User: The target is an HTH marR-type domain-containing protein from Curtobacterium.

Target sequence: MAAAWSKRLFGDSHFLHVANAISVGAEELDALELRDALQLSQSAVRRVLIDLEAVSLLERLERPSRTARQRYRRAAHPFWAATAALYGTAAERDE

Starting nanobody, numbered sequentially: DVQLQASGGGSVQAGGSLRLSCVASQNIYVLYGMGWYRQVPGSQRERVALIIQDNIRYAGSVEGRFTISRDNAKNSIYLQMNNLKPEDSAVYYCRAKAVGDYWGQGTQVTVSS

Predicted starting complex, target first:
Amino acid sequence: MAAAWSKRLFGDSHFLHVANAISVGAEELDALELRDALQLSQSAVRRVLIDLEAVSLLERLERPSRTARQRYRRAAHPFWAATAALYGTAAERDE
Amino acid sequence: DVQLQASGGGSVQAGGSLRLSCVASQNIYVLYGMGWYRQVPGSQRERVALIIQDNIRYAGSVEGRFTISRDNAKNSIYLQMNNLKPEDSAVYYCRAKAVGDYWGQGTQVTVSS
Repeated sequence: MAAAWSKRLFGDSHFLHVANAISVGAEELDALELRDALQLSQSAVRRVLIDLEAVSLLERLERPSRTARQRYRRAAHPFWAATAALYGTAAERDE
Repeated sequence: DVQLQASGGGSVQAGGSLRLSCVASQNIYVLYGMGWYRQVPGSQRERVALIIQDNIRYAGSVEGRFTISRDNAKNSIYLQMNNLKPEDSAVYYCRAKAVGDYWGQGTQVTVSS
């Protein structure tokens, strides 16, 4: 259900999974944490992160070194609560 | 791949209590549908208790007697089962759902009169 709703609304069946994980997780995150937690490919996670950054829902954080992983901060926005609520409704309908 | 290990089953007399545990192989803070199901031989698997986000639901037959909980630090969910009845006898399975759909191996609960 969540993948189908994600595809209808965002054109990407993984968008809601990734966005919800960001909403309920820590304020700072990186792509590897999401990939491992969601069991998705790196490219699937990165595509969603790029889109969220492009619309200013994620903020790119400065790297402490050139070899450090790129970290992001979740912007304060009603989108995150709405996404978590929509995802919860979709998950409920699978039950 | 997420692996779930269920434990805590056993035999108990009616009116007793048991606590089931399910340990996940990975961080559970991103798992969105987590719960307990049970099955008696020859019947379909029945939903007992479910956590979706912060919302908890119980089967009507167990409400008030069973409590589901989550401990993200231990990658675990639990089912506290109080005032057990013989009709609660079953194999209990934990389930976690996110992108994938993962099931534990099950743990037997037997409640005698």

Model: All structures and binding effects here are predicted, not measured.

User: Classify the Q53T, V99N, Y102N mutant as affinity-enhancing, affinity-reducing or neutral.

Model: Affinity-reducing, by prediction. In the starting binder, Q53 in CDR2 hydrogen-bonds to target N20 and the A84 backbone, V99 in CDR3 rests against target H17, L38 and L40, and Y102 grazes target Q39. The mutant has no reliable pose, so the cause is unclear.

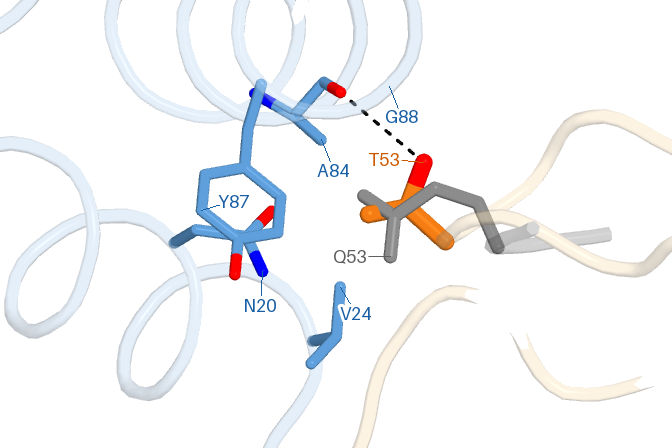
Q53T near target N20 and A84, with the old side chain gray, the new orange and target residues blue. Here and below, any dashes link polar atoms that lie close in one sampled model; some don't hold up in repeat predictions, and the text doesn't count them.

User: Is Y32F, L50I, A98P an upgrade over the incumbent?

Model: No, it's a predicted downgrade. The incumbent's Y32 in CDR1 lies against target Y87, L50 meets target E95, and A98 brushes target H17 and Y87. Again, no trustworthy complex emerges.

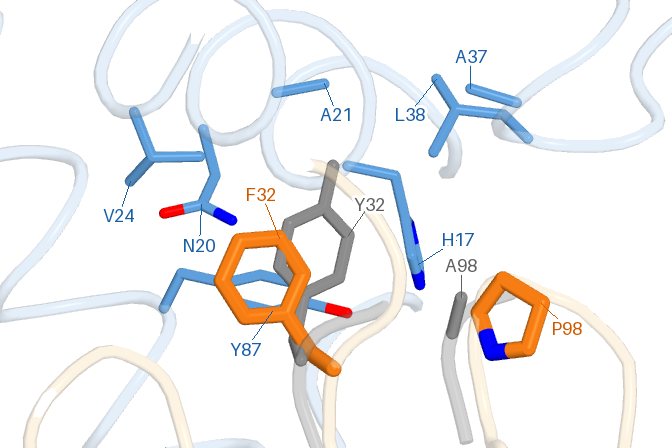
Y32F and A98P near target H17, A37 and Y87.

User: True or false: Q26Y, Y32F, V99L would cost some binding.

Model: True, binding is predicted to fall. The swaps remove the amide that bonds to target Q39, drop a hydroxyl near target Y87 and enlarge the side chain beside target L38 and L40. Without a dependable pose, none can be singled out.

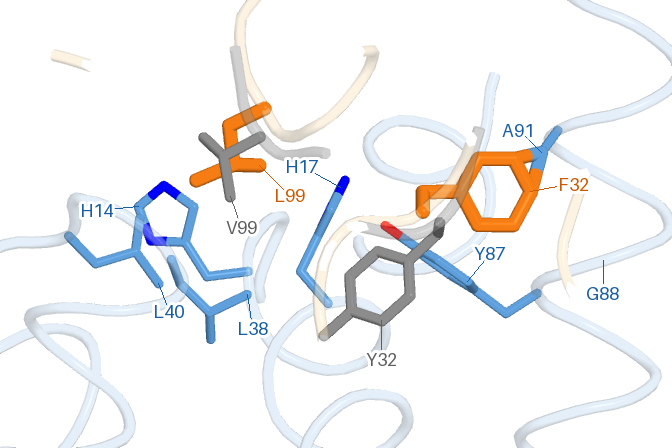
Y32F and V99L near target L38, L40 and Y87.

User: How does L31Y, Q53N, N55R alter recognition of the target?

Model: Modelled recognition improves, making this the incumbent. The pose shifts, and two previously idle positions engage: Y31 covers target A21 and A37, while R55 forms a salt bridge with target E92 and hydrogen bonds to T89 and the A85 backbone. The shorter N53 keeps both of glutamine's bonds and adds target V24. Any of the three may contribute.

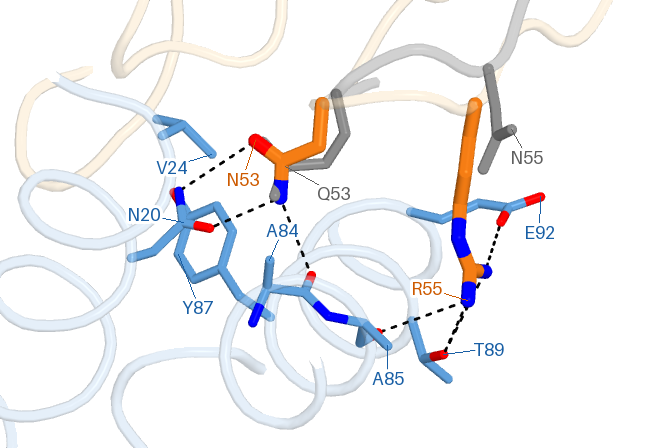
Q53N and N55R near target N20, V24, T89 and E92.

User: Is L50M, R55Y likely to gain or lose affinity?

Model: Likely to lose it. M50 meets target E92 as leucine did, but Y55 keeps only a contact with target G88. Losing arginine's charge pairing and hydrogen bonds is the plausible cause.

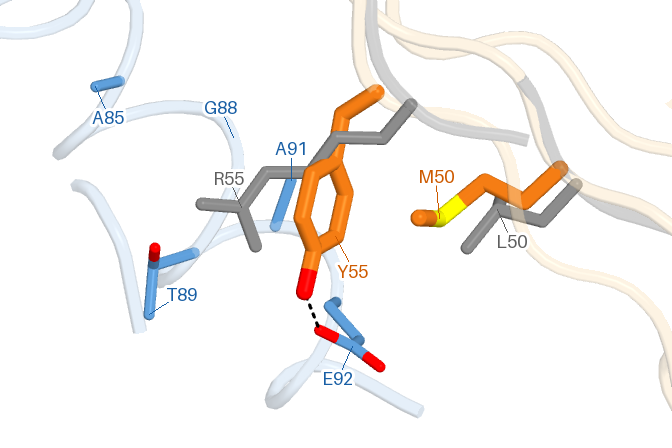
R55Y and L50M near target G88, T89 and E92.

User: How would you classify R55Y, A98G, Y102D?

Model: Affinity-reducing in the model. Y55 now hydrogen-bonds to target E92, but a neutral hydroxyl may substitute poorly for a salt bridge. G98 also loses the backbone bond to target H17, and D102 leaves target Q39.

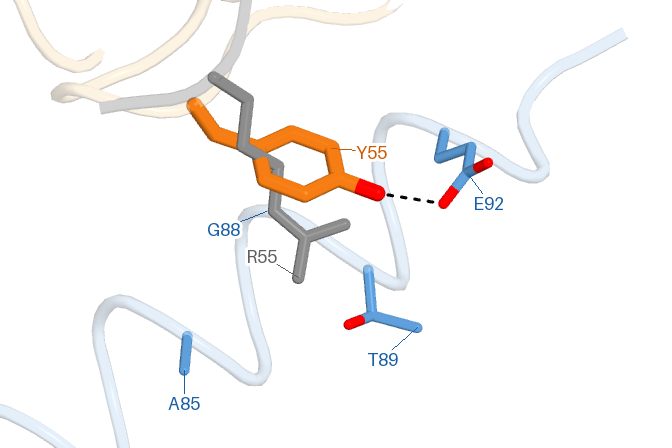
R55Y near target G88, T89 and E92.

User: Does G33S, A98P upgrade the incumbent?

Model: Yes, it's a predicted upgrade, and both swaps stay. S33 newly grazes target A91, while P98 trades the backbone bond to target H17 for light contacts. Binder Y31 extends to target V24 and L38. Proline may stiffen CDR3 usefully, though it also appeared in an earlier losing combination.

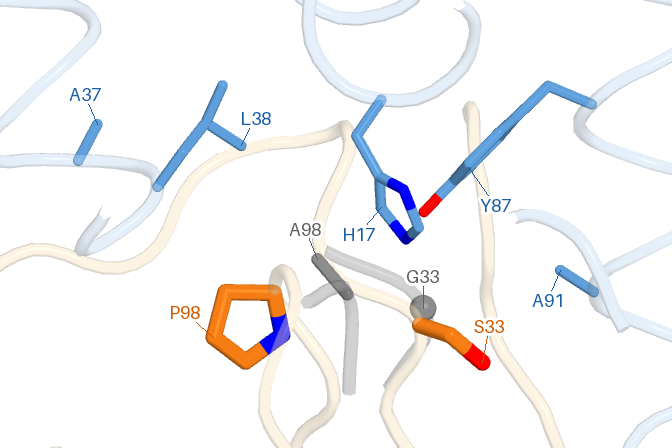
A98P and G33S near target H17, L38 and A91.

User: True or false: R57S, V99I would sacrifice binding.

Model: True, the prediction is weaker binding. Serine cannot keep R57's salt bridge to target E92, and I99 holds target H17 and L40 but loses L38. Either loss could matter.

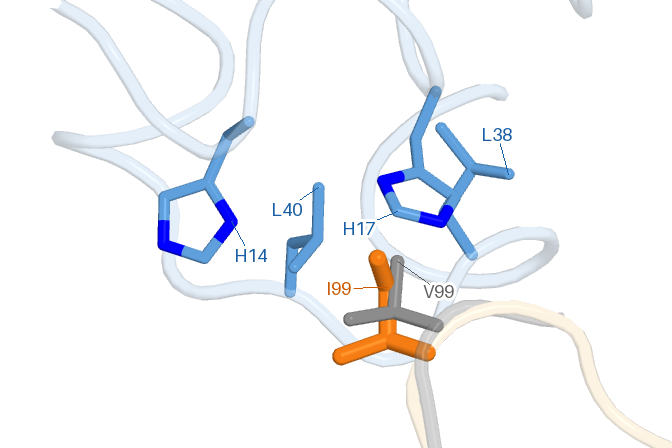
V99I near target H17, L38 and L40.

User: What does Y29W, Y31A, R95H do to recognition?

Model: Predicted recognition worsens. Alanine gives up Y31's whole hydrophobic patch on the target: A21, V24, A37 and L38. W29 also leaves target A37, and H95 loses a faint contact with target E95. Removing the ring at 31 probably matters most.

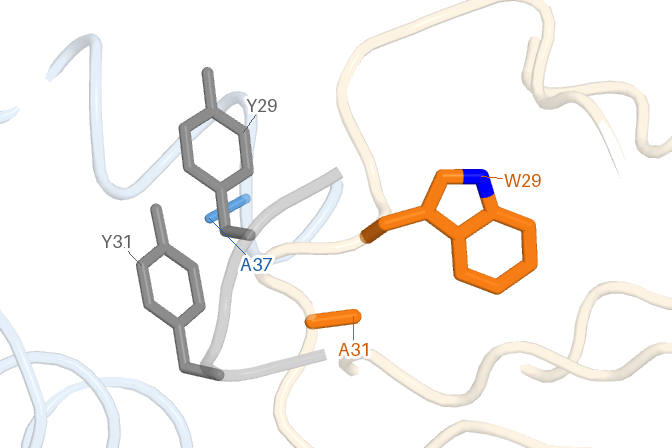
Y31A and Y29W near target A37, with the old binder laid onto the new pose.

User: Would V30L, N53G, R95L gain or lose affinity?

Model: It is expected to lose a great deal. The incumbent's V30 and N53 both touch target V24, N53 bonds to target N20, and R95 skims target E95. Glycine cannot supply that side-chain bond, but no credible pose is available to test this explanation.

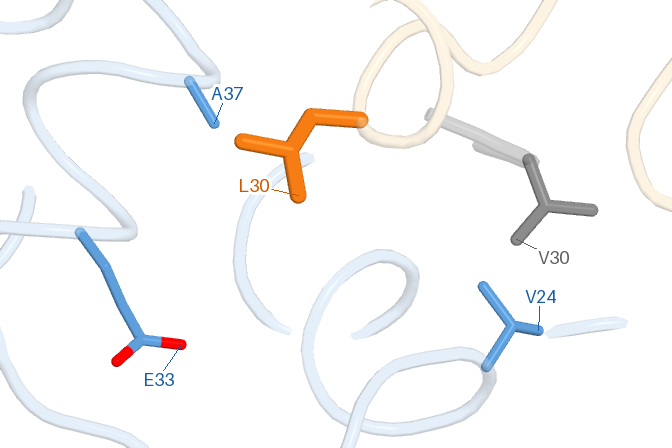
V30L near target V24 and A37, with the mutant laid onto the earlier design's pose.

User: Is Y31L, P98A affinity-enhancing, affinity-reducing or neutral?

Model: Affinity-reducing, as computed. Both swaps restore starting residues. L31 reaches target A21 and A37 but misses V24 and L38, and A98's recovered bond to target H17 apparently fails to compensate. The binder's K97 also loses its salt bridge to target D94.

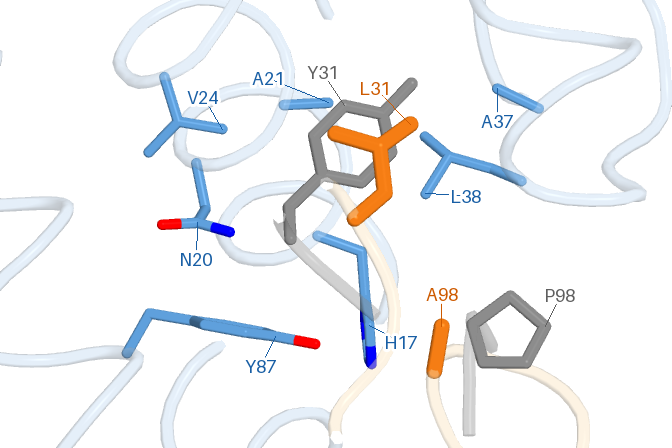
Y31L and P98A near target H17, A21, V24 and L38.

User: Is V30I, R95M, V99N an upgrade?

Model: No, it's a large predicted downgrade. I30 moves from target V24 to A37 and L38, and M95 loses touch with target E95. Polar N99 only skims target H17, L38 and L40, a largely nonpolar surface that valine seems to fit better.

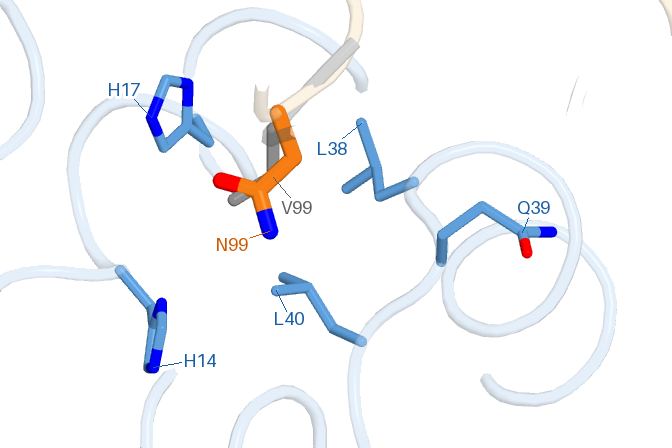
V99N near target H17, L38 and L40.

User: True or false: S33L, K97Y would cost binding.

Model: True, predicted binding drops sharply, with no reliable pose. Tyrosine lacks the charge K97 offers target D94, and leucine adds bulk where S33 grazes target A91. Crowding is possible but unconfirmed.

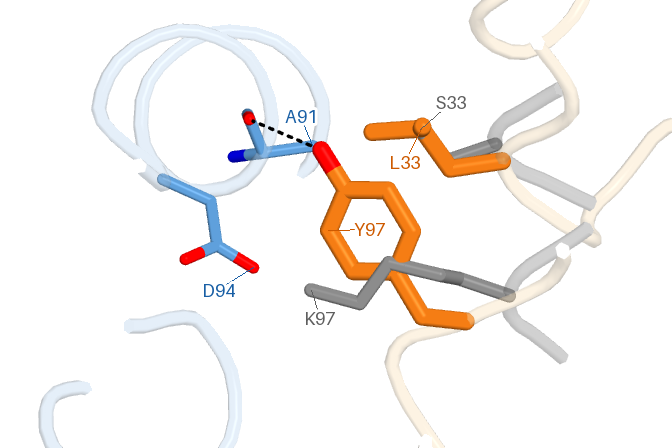
K97Y and S33L near target A91 and D94.

User: How does V30K, Y32G, G100K change recognition?

Model: Recognition improves in the model, and this becomes the incumbent. K30 leaves target V24, G32 gives up tyrosine's packing and hydrogen bond at target A37, and K100 makes no lasting contact. Binder V2 and I28 gain target Q39, but the contacts don't readily explain the improvement.

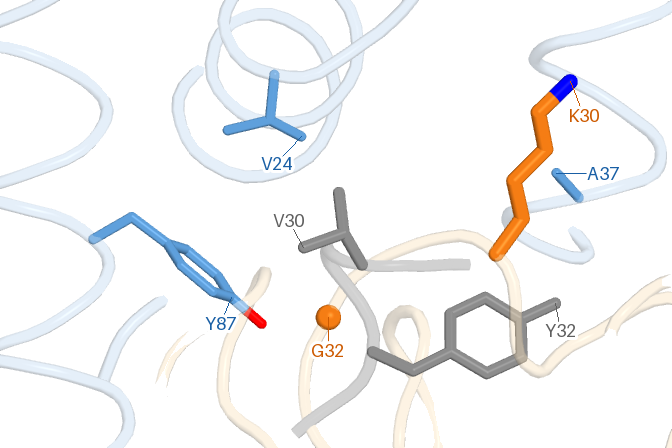
Y32G and V30K near target V24, A37 and Y87.

User: Assess whether Y31F, I52V gains or loses affinity.

Model: It likely gains, and both swaps carry forward. F31 keeps tyrosine's four target partners and adds G25, suggesting the ring matters more than the hydroxyl. The smaller V52 keeps target A91 and exchanges charged E92 for Y87 and G88, plausibly better company for a nonpolar side chain.

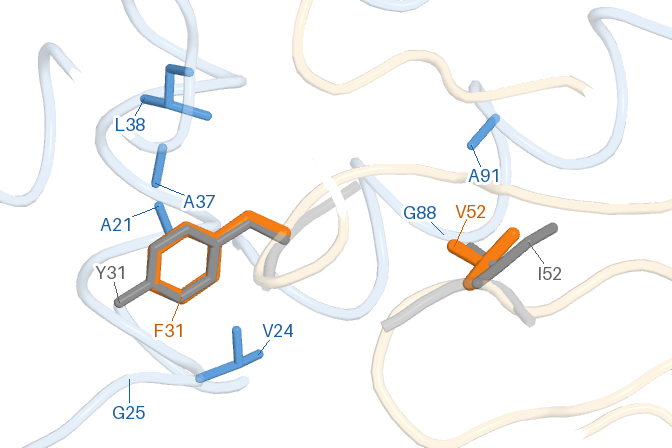
Y31F and I52V near target V24, G25, G88 and A91.

User: Classify S33W, R55Y, V99S.

Model: Predicted to be affinity-reducing. W33 adds packing against target A91 and D94, and S99 trades packing on target L38 for a bond to its backbone. Y55 replaces the salt bridge to target E92 with a hydrogen bond, again suggesting that charge matters there.

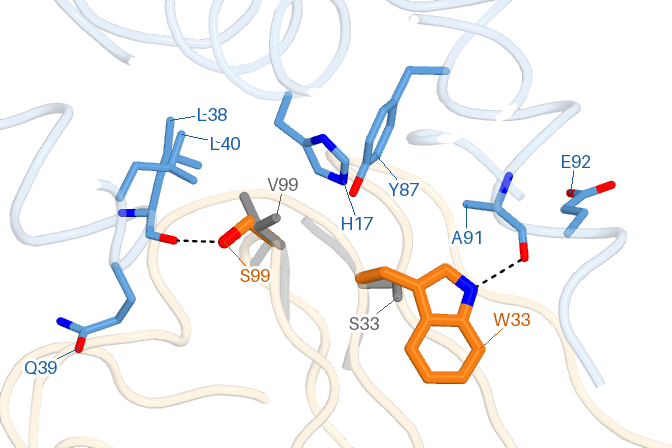
V99S and S33W near target L38, L40 and A91.

User: Is I28P, N53Y an upgrade over the incumbent?

Model: No, it's a steep downgrade by prediction. P28 loses target Q39. Y53 keeps target N20 and V24 and adds Y87, but binder F31 slips off target V24 and G25. The extra bulk may displace that ring, or proline may reshape CDR1.

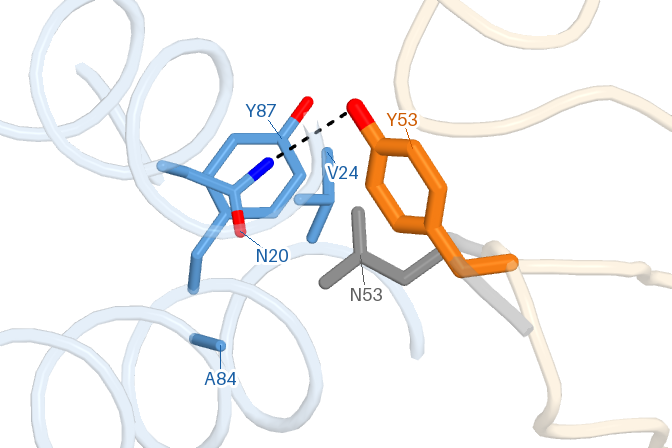
N53Y near target N20, V24 and Y87.

User: True or false: K97T, V99S would cost binding.

Model: False; predicted binding is about the same, and the incumbent stays. T97 loses the salt bridge to target D94, but binder R95 takes it over. S99 keeps target H17 and L40 and again bonds to the L38 backbone. These replacements may offset the losses.

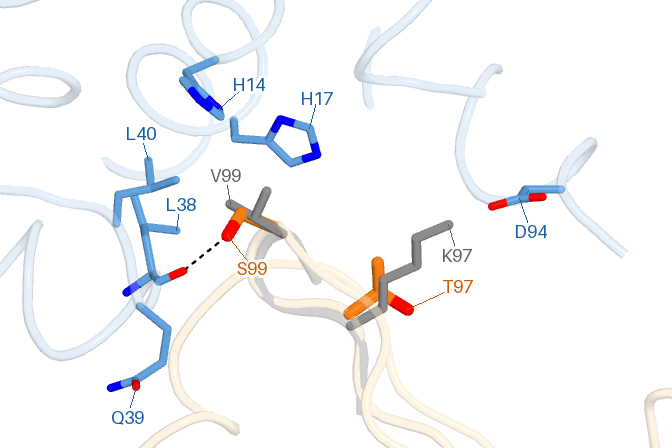
V99S and K97T near target H17, L38 and D94.

User: Which design is best overall, and what does this target want?

Model: The best carries V30K, L31F, Y32G, G33S, I52V, Q53N, N55R, A98P and G100K. Its modelled interface is confident, and its predicted binding is far better than the start's.

Final sequence: DVQLQASGGGSVQAGGSLRLSCVASQNIYKFGSMGWYRQVPGSQRERVALIVNDRIRYAGSVEGRFTISRDNAKNSIYLQMNNLKPEDSAVYYCRAKPVKDYWGQGTQVTVSS

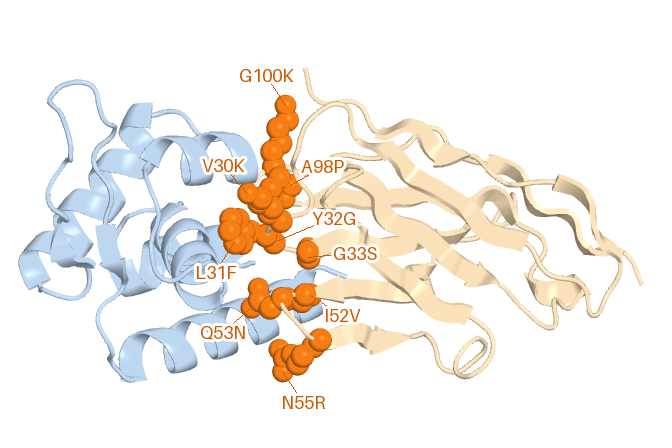
The final complex, target pale blue and binder pale orange, with side chains that differ from the start as orange spheres.

The predictions favor an aromatic ring at binder position 31, covering target A21, V24, G25, A37 and L38. They also favor compact residues nearby: valine at 52 against target Y87, G88 and A91, and asparagine at 53 bonding to target N20. Binder position 99, facing target H17, L38 and L40, suits valine, with serine tolerated in one combination.

The target's acidic stretch appears to want positive partners: binder R55 and R57 for E92, R47 and R95 for E95, and K97 for D94, though R95 can stand in there.

The predictions discourage losing the ring at binder position 31, removing the arginines at 55 or 57, adding bulk at 33 or 53, and placing asparagine at 99. Every mutant combines swaps, so these individual preferences remain inferences.